Student: What sort of surface does this nanobody cover on its target, a Sel1 repeat family protein from Vibrio astriarenae?

The target sequence is MMKLRLLSLFVIAVLCRDVQAESIEATDWFEKGMEARYYLRDEQALENFEKAAKLGHVQAQFEVAKLLLYRELNQGEPHTQSLYWFTAAAEAQHAEAQYELALFYMDEYDNPDAPMLVRKWMAAAASNQHERAQIWIDNNSQIE

The starting nanobody is EVQLVESGGGLVQAGGSLRLSCVASGIDISKNPMAWYRQPPGNERDWVATIILELTSYADSVKGRFTVSRDNAKNTLYLQMNSLEPEDTATYYCWDAMNDIWGQGTLVTVSS

The two are predicted to dock like this:
């Protein structure tokens, strides 16, 4: 009994410490990214947000995805990088990322799994208070 | 040493098939967004295919003929190329989009 309780407390303490350390460093990089964005330094903002995003900072993952999407659209490049970061943020319950990911799958006409993925991510975004996703769910719940 | 090494290129007749491999060392690519690009002689590098976890997507010019896949146990990305045409002649590059690392390329030549 005491061994199991002590092991549980140790695991909890280790997990909390690791999460908090990453959050502190990740928050610092995120704030540097926000400062760079305020001064319209998009490349510096992307670099700083990427550091935070790789440390698990969810809002930074979304900011990286948006900046990469803009760059990909301007260059006529595929969404290899932006889609990855939208997916990471969406899995971490970021509502706007979930909505954006659903919109991406709406354009995947040749993907037979796309209708299911659209419904999955719209439902997730709606459950996280995303208004436009809730409207979509209300209009489409019987089909997908 | 972190590197991506492509192989499997060569000379093939139109209508033929090749399978390209990209072996990663020094990094684990099993969860990374990966892509294949190609550079035709004298032209810019063009996107071919992307794989993100289970999601795959393809350039219109190769859709239905090319398949990207990976074997996570071997830390390897593949490009199966079927129904090859002379317009597919290019140097093919593997890209780890997470780490922004490119392989050295492997030349594919499709003869008429």

Tutor: A largely helical patch around the target's Thr80 and Tyr84, with adjoining loops. Numbering runs sequentially along each chain, without an antibody scheme. Every structure and every effect on binding here is a computational prediction, not a measurement.

Student: Then take the nanobody substitutions p.Ile52Thr + p.Ala97Trp. Is predicted binding up, down or flat?

Tutor: Far down, with no reliable pose. Ile52 in CDR2 normally rests against the target's Thr80, Leu83 and Tyr84, while Ala97 in CDR3 hydrogen-bonds through its backbone to the target's Gln81. Added polarity at 52 or bulk at 97 could be responsible.

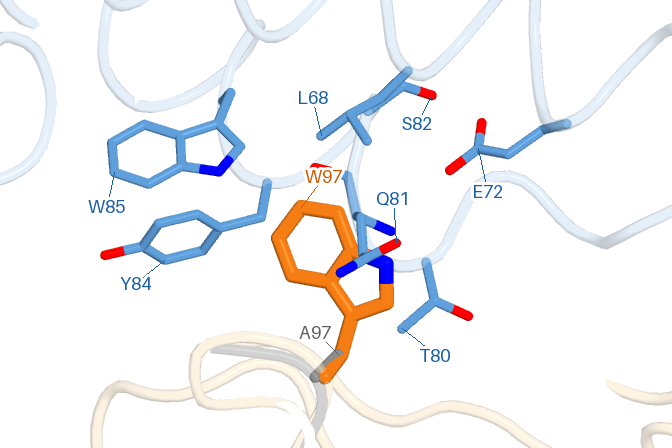
p.Ala97Trp is overlaid on the earlier pose near Gln81 and Tyr84, with the old side chain gray, the new orange and target residues blue. Each close-up shows one of several predicted models, with close polar atoms joined by dashes; the text goes by what most predictions agree on, which may be fewer bonds.

Student: How would p.Thr50Tyr + p.Leu55Ala change the interaction?

Tutor: It is predicted to weaken sharply. In CDR2, Thr50 hydrogen-bonds to the target's Thr80, and Leu55 touches its Leu83, Phe104 and Tyr105. Tyrosine may crowd the first site, and alanine may fall short of the second.

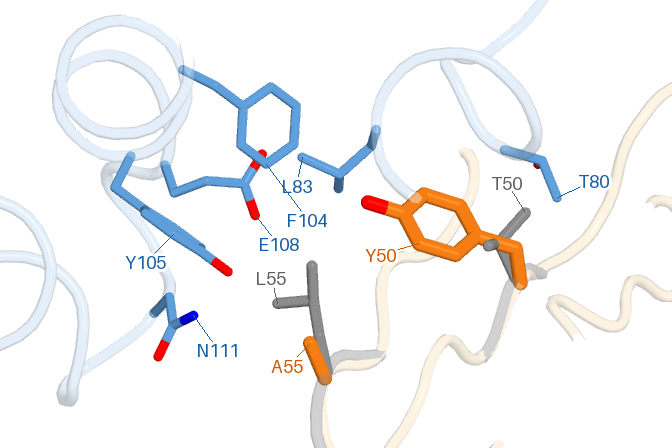
p.Thr50Tyr + p.Leu55Ala is overlaid on the earlier pose near Thr80, Leu83 and Phe104.

Student: With p.Ile52Gln + p.Leu55Met, would the binder hold on more firmly?

Tutor: No, far less firmly in the model, which finds no convincing placement. Glutamine may be too long and polar to replace Ile52 against the target's Leu83 and Tyr84, though methionine's share is unknown.

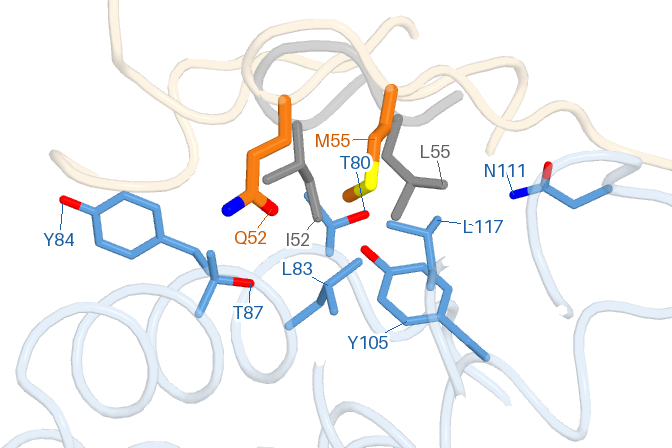
p.Ile52Gln + p.Leu55Met appears with the target's Leu83, Tyr84 and Tyr105.

Student: What does p.Pro33Thr + p.Ile52Val do to affinity?

Tutor: It greatly reduces predicted affinity, leaving the pose uncertain. Pro33 in CDR1 lies against the target's Thr80 and Tyr84. Threonine gives up its rigid ring, while valine trims one carbon from Ile52. This round cannot separate the two.

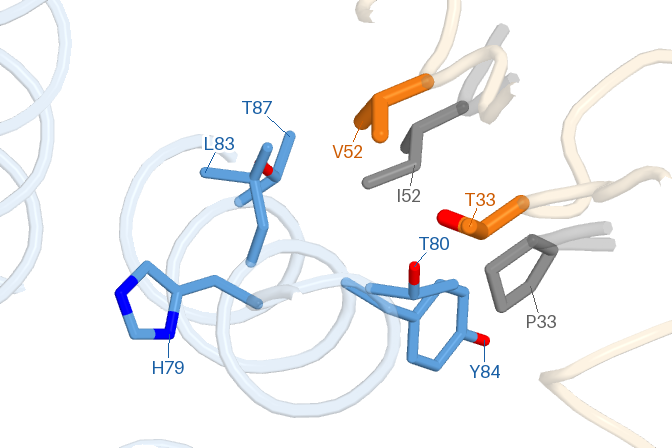
p.Pro33Thr + p.Ile52Val is shown beside the target's Thr80, Leu83 and Tyr84.

Student: For p.Thr50Arg + p.Ile52Thr, is binding up, down or flat?

Tutor: Well down in the prediction, without a dependable pose. Both original residues touch the target's Thr80, where a long, charged arginine may not fit. But Thr52 also featured in the first round's loss.

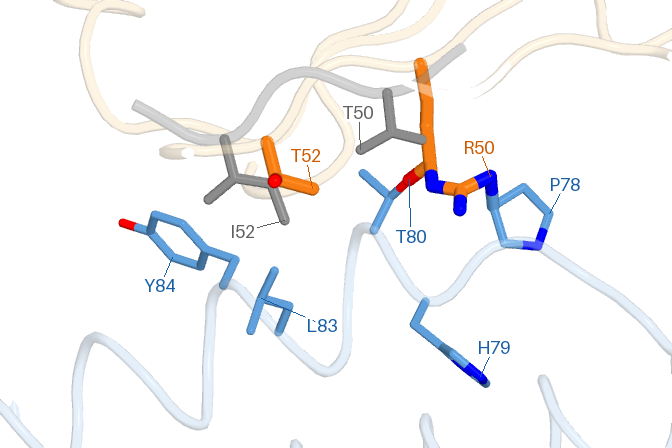
p.Thr50Arg + p.Ile52Thr appears near the target's Pro78, Thr80 and Tyr84.

Student: How would p.Met34Pro + p.Trp95Asn affect the interaction?

Tutor: It would weaken it severely, the model suggests. Met34 in CDR1 only grazes the target's Thr80, but proline could distort the backbone. Asparagine removes the broad CDR3 ring that covers the target's Thr80 and Gln81.

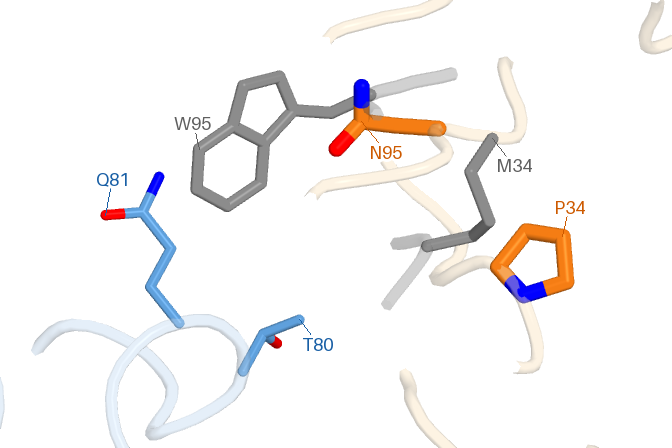
p.Met34Pro + p.Trp95Asn is drawn with the target's Thr80 and Gln81.

Student: Would p.Ala35Val + p.Leu55Ile give a firmer hold?

Tutor: No, a much looser one is predicted, with no trustworthy pose. Ala35 in CDR1 hardly reaches the target's Thr80, and isoleucine merely shifts Leu55's branch point. The contacts don't explain so large a loss.

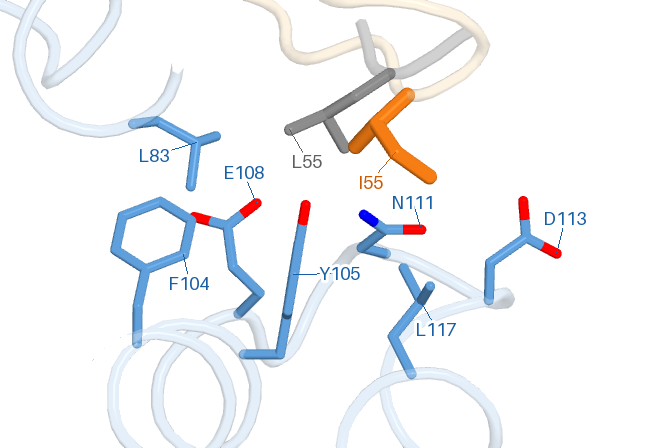
p.Leu55Ile is shown near the target's Leu83, Phe104 and Tyr105.

Student: What happens to affinity with p.Leu55Tyr + p.Ala97Leu?

Tutor: Computed affinity falls steeply, and no clear pose emerges. Both side chains grow. Leucine could still make Ala97's backbone bond to the target's Gln81 in principle, but its bulk might prevent the close approach.

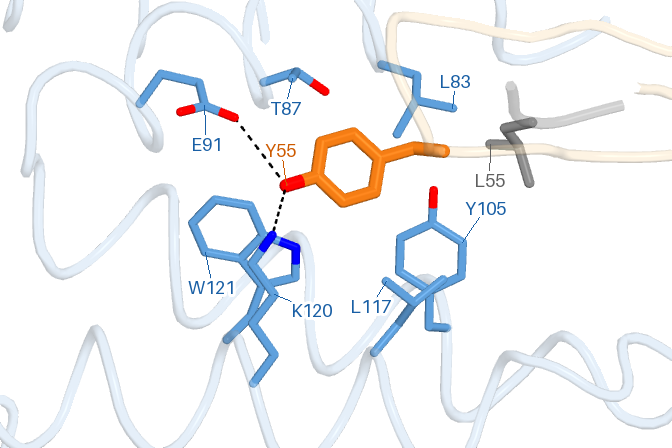
p.Leu55Tyr appears with the target's Leu83, Tyr105 and Trp121.

Student: Up, down or flat for p.Lys31Tyr + p.Ile52Leu?

Tutor: Predicted binding is far down, with no settled pose. Lys31 in CDR1 just brushes the target's Tyr84. Leucine keeps position 52 hydrophobic but branches differently, so shape may matter there, unless the new tyrosine is responsible.

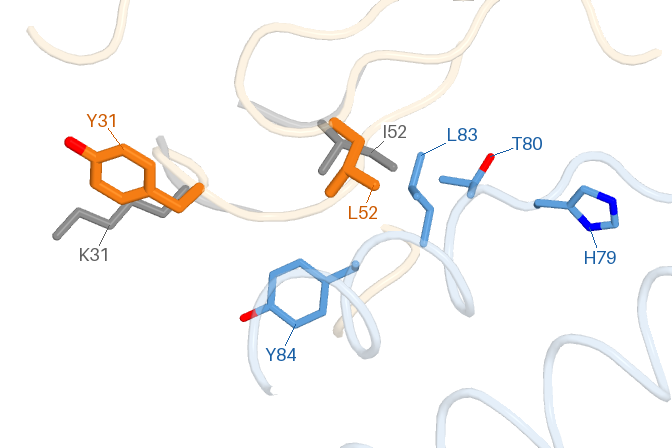
p.Lys31Tyr + p.Ile52Leu is drawn near the target's Thr80, Leu83 and Tyr84.

Student: How would the interaction respond to p.Pro33Phe + p.Met98Trp?

Tutor: It is expected to weaken greatly. Met98 in CDR3 leans on the target's Tyr84 and Trp85, and Pro33 also meets Tyr84, so two large rings may overcrowd that spot. Nothing so far is kept, and the start remains the working design.

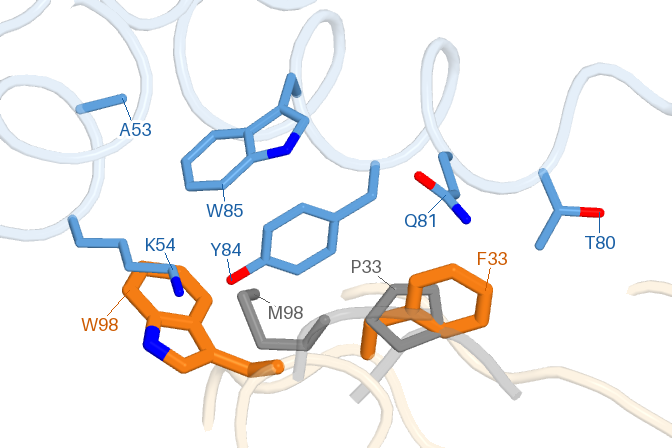
p.Pro33Phe + p.Met98Trp is shown by the target's Thr80, Tyr84 and Trp85.

Student: With p.Thr50Val + p.Ile52Val, would the binder grip more firmly?

Tutor: Yes, far more firmly by prediction, and this becomes the working design. Val50 gives up the hydrogen bond to the target's Thr80 but nestles against both Thr80 and Pro78. Val52 keeps all three of isoleucine's partners, and Ala97 now also packs against the target's Gln81. Compact nonpolar side chains may seat the nanobody better, though neither earns sole credit. Val52's presence here casts suspicion on p.Pro33Thr for the earlier loss.

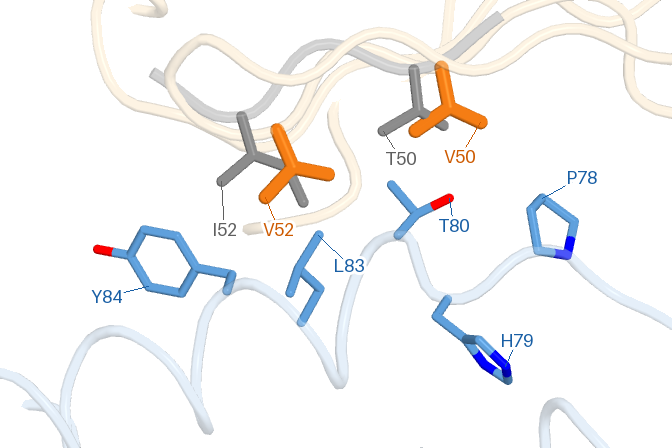
p.Thr50Val + p.Ile52Val appears with the target's Pro78, Thr80, Leu83 and Tyr84.

Student: On that background, what does p.Val52Asp + p.Leu55Ile do to affinity?

Tutor: It cuts predicted affinity heavily, and the pose becomes unreliable. Aspartate would press a charge against the target's Leu83 and Tyr84, probably at a cost. Ile55, replacing a leucine that now touches only the target's Phe104 and Tyr105, accompanies a second loss.

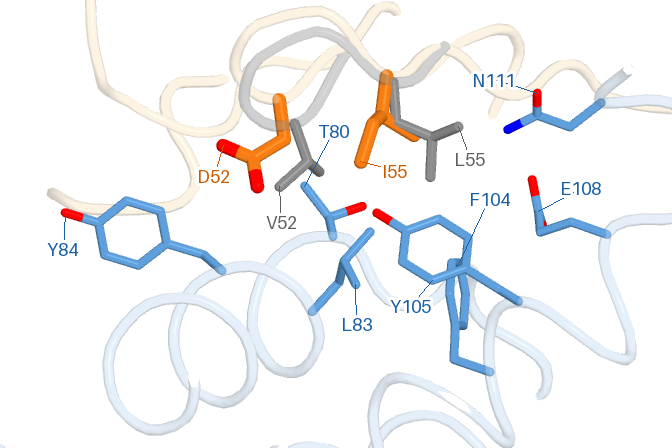
p.Val52Asp + p.Leu55Ile is overlaid on the earlier pose near Leu83, Tyr84 and Phe104.

Student: Is binding up, down or flat with p.Val52Met + p.Trp95Leu?

Tutor: Sharply down in the model, with no credible pose. Methionine may be too long for valine's niche, and leucine offers the target's Thr80 and Gln81 less surface than tryptophan.

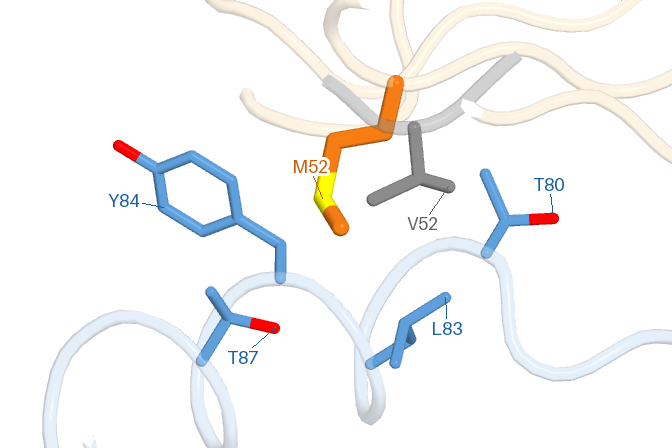
p.Val52Met is overlaid on the earlier pose near Thr80, Leu83 and Tyr84.

Student: How would p.Pro33Ile + p.Ala97Val alter the interaction?

Tutor: The prediction is a far weaker one, with no firm placement. Branched side chains may not fit where Pro33 meets the target's Tyr84 and Ala97 meets its Gln81. Every replacement at either position has accompanied a large loss, though always with a partner.

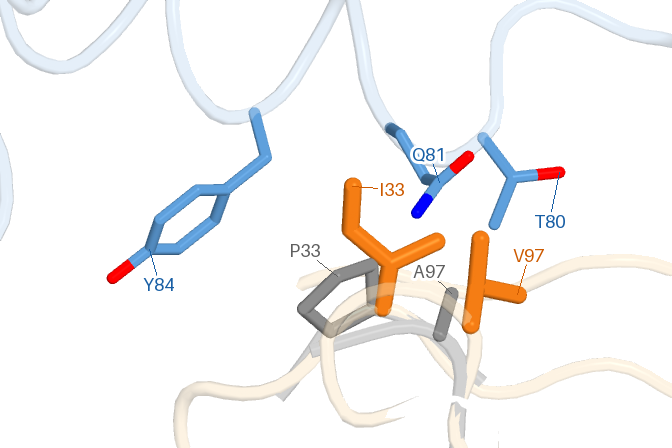
p.Pro33Ile + p.Ala97Val is overlaid on the earlier pose near Thr80, Gln81 and Tyr84.

Student: Would the hold be firmer with p.Leu55Arg + p.Met98Leu?

Tutor: Yes, it is modelled as firmer, and both join the working design. Arg55 loses the target's Tyr105 but keeps Phe104, reaches Leu83 and forms a salt bridge with Glu108. Its long stem can pack while its tip pairs with the acid, which no earlier residue at 55 could do. Leu98 stays against the target's Tyr84 and Trp85 and adds a backbone hydrogen bond to its Lys54. Either substitution could supply the gain.

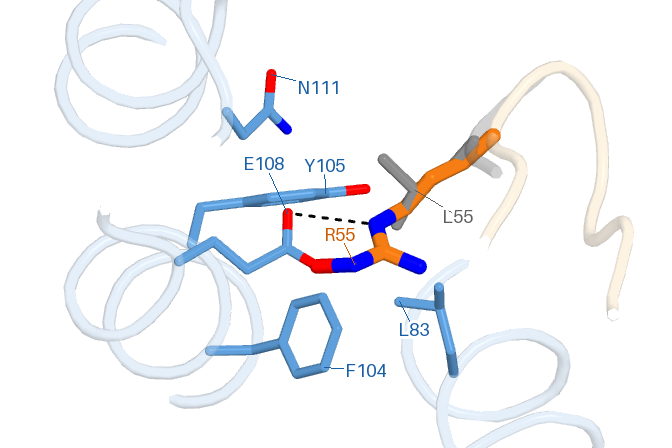
p.Leu55Arg is shown with the target's Leu83, Phe104 and Glu108.

Student: What does p.Ala35Val + p.Leu53Asn do to affinity?

Tutor: It reduces predicted affinity, so neither is kept. In CDR2, Asn53 retains leucine's contact with the target's Thr87 and adds a hydrogen bond to it. Val35 gains contact with the target's Thr80, but Pro33 and Trp95 lose theirs. Valine may wedge them away, or position 53 may prefer a nonpolar side chain.

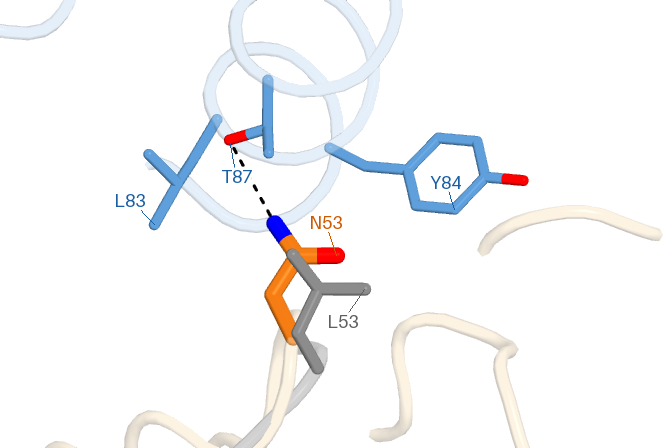
p.Leu53Asn appears near the target's Leu83, Tyr84 and Thr87.

Student: And p.Val50Ser + p.Leu53Phe: up, down or flat?

Tutor: Up in the prediction, and both are kept. Ser50 gives up the target's Pro78 but restores the hydrogen bond to Thr80, while Phe53 spans its Thr87 and Tyr84. Those gains plausibly outweigh Trp95 slipping off Thr80, though their shares are unknown.

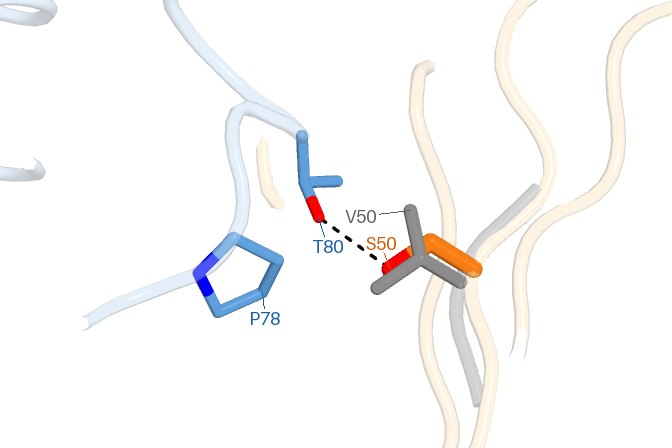
p.Val50Ser is drawn beside the target's Pro78 and Thr80.

Student: Which design comes out best overall?

Tutor: That one, carrying p.Thr50Ser + p.Ile52Val + p.Leu53Phe + p.Leu55Arg + p.Met98Leu. It is predicted to bind far better than the start, with a confidently modelled interface.

Its sequence is EVQLVESGGGLVQAGGSLRLSCVASGIDISKNPMAWYRQPPGNERDWVASIVFERTSYADSVKGRFTVSRDNAKNTLYLQMNSLEPEDTATYYCWDALNDIWGQGTLVTVSS

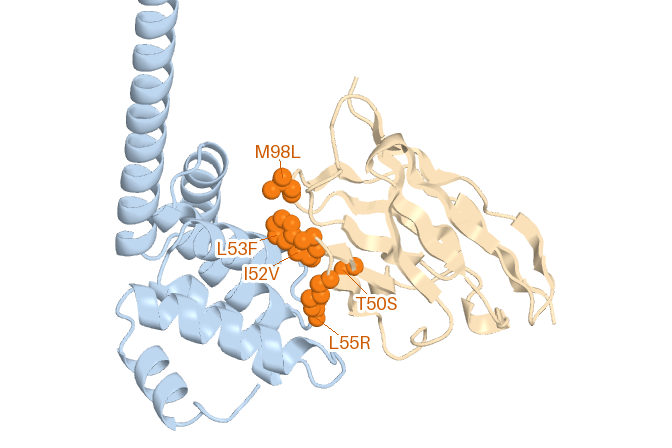
The final complex shows the target in pale blue and the binder in pale orange, with side chains that differ from the start as orange spheres.

Student: So what does this target want from a binder?

Tutor: The predictions favor a close fit around its Thr80, Leu83 and Tyr84. On the nanobody, that means Pro33, a small serine or valine at 50, a compact valine at 52 and phenylalanine at 53. Arg55 pairs with the target's Glu108, Trp95 and Ala97 meet its Gln81, and Leu98 covers its Tyr84 and Trp85. The framework's Tyr37, Trp47 and Lys63, never varied, engage the target's Glu77, Pro78 and Asp110 respectively.

Since every substitution comes paired, the cautions are inferences. The predictions argue against bulk at 35, 50 or 97, polar or long side chains at 52, and replacing Pro33 or Trp95.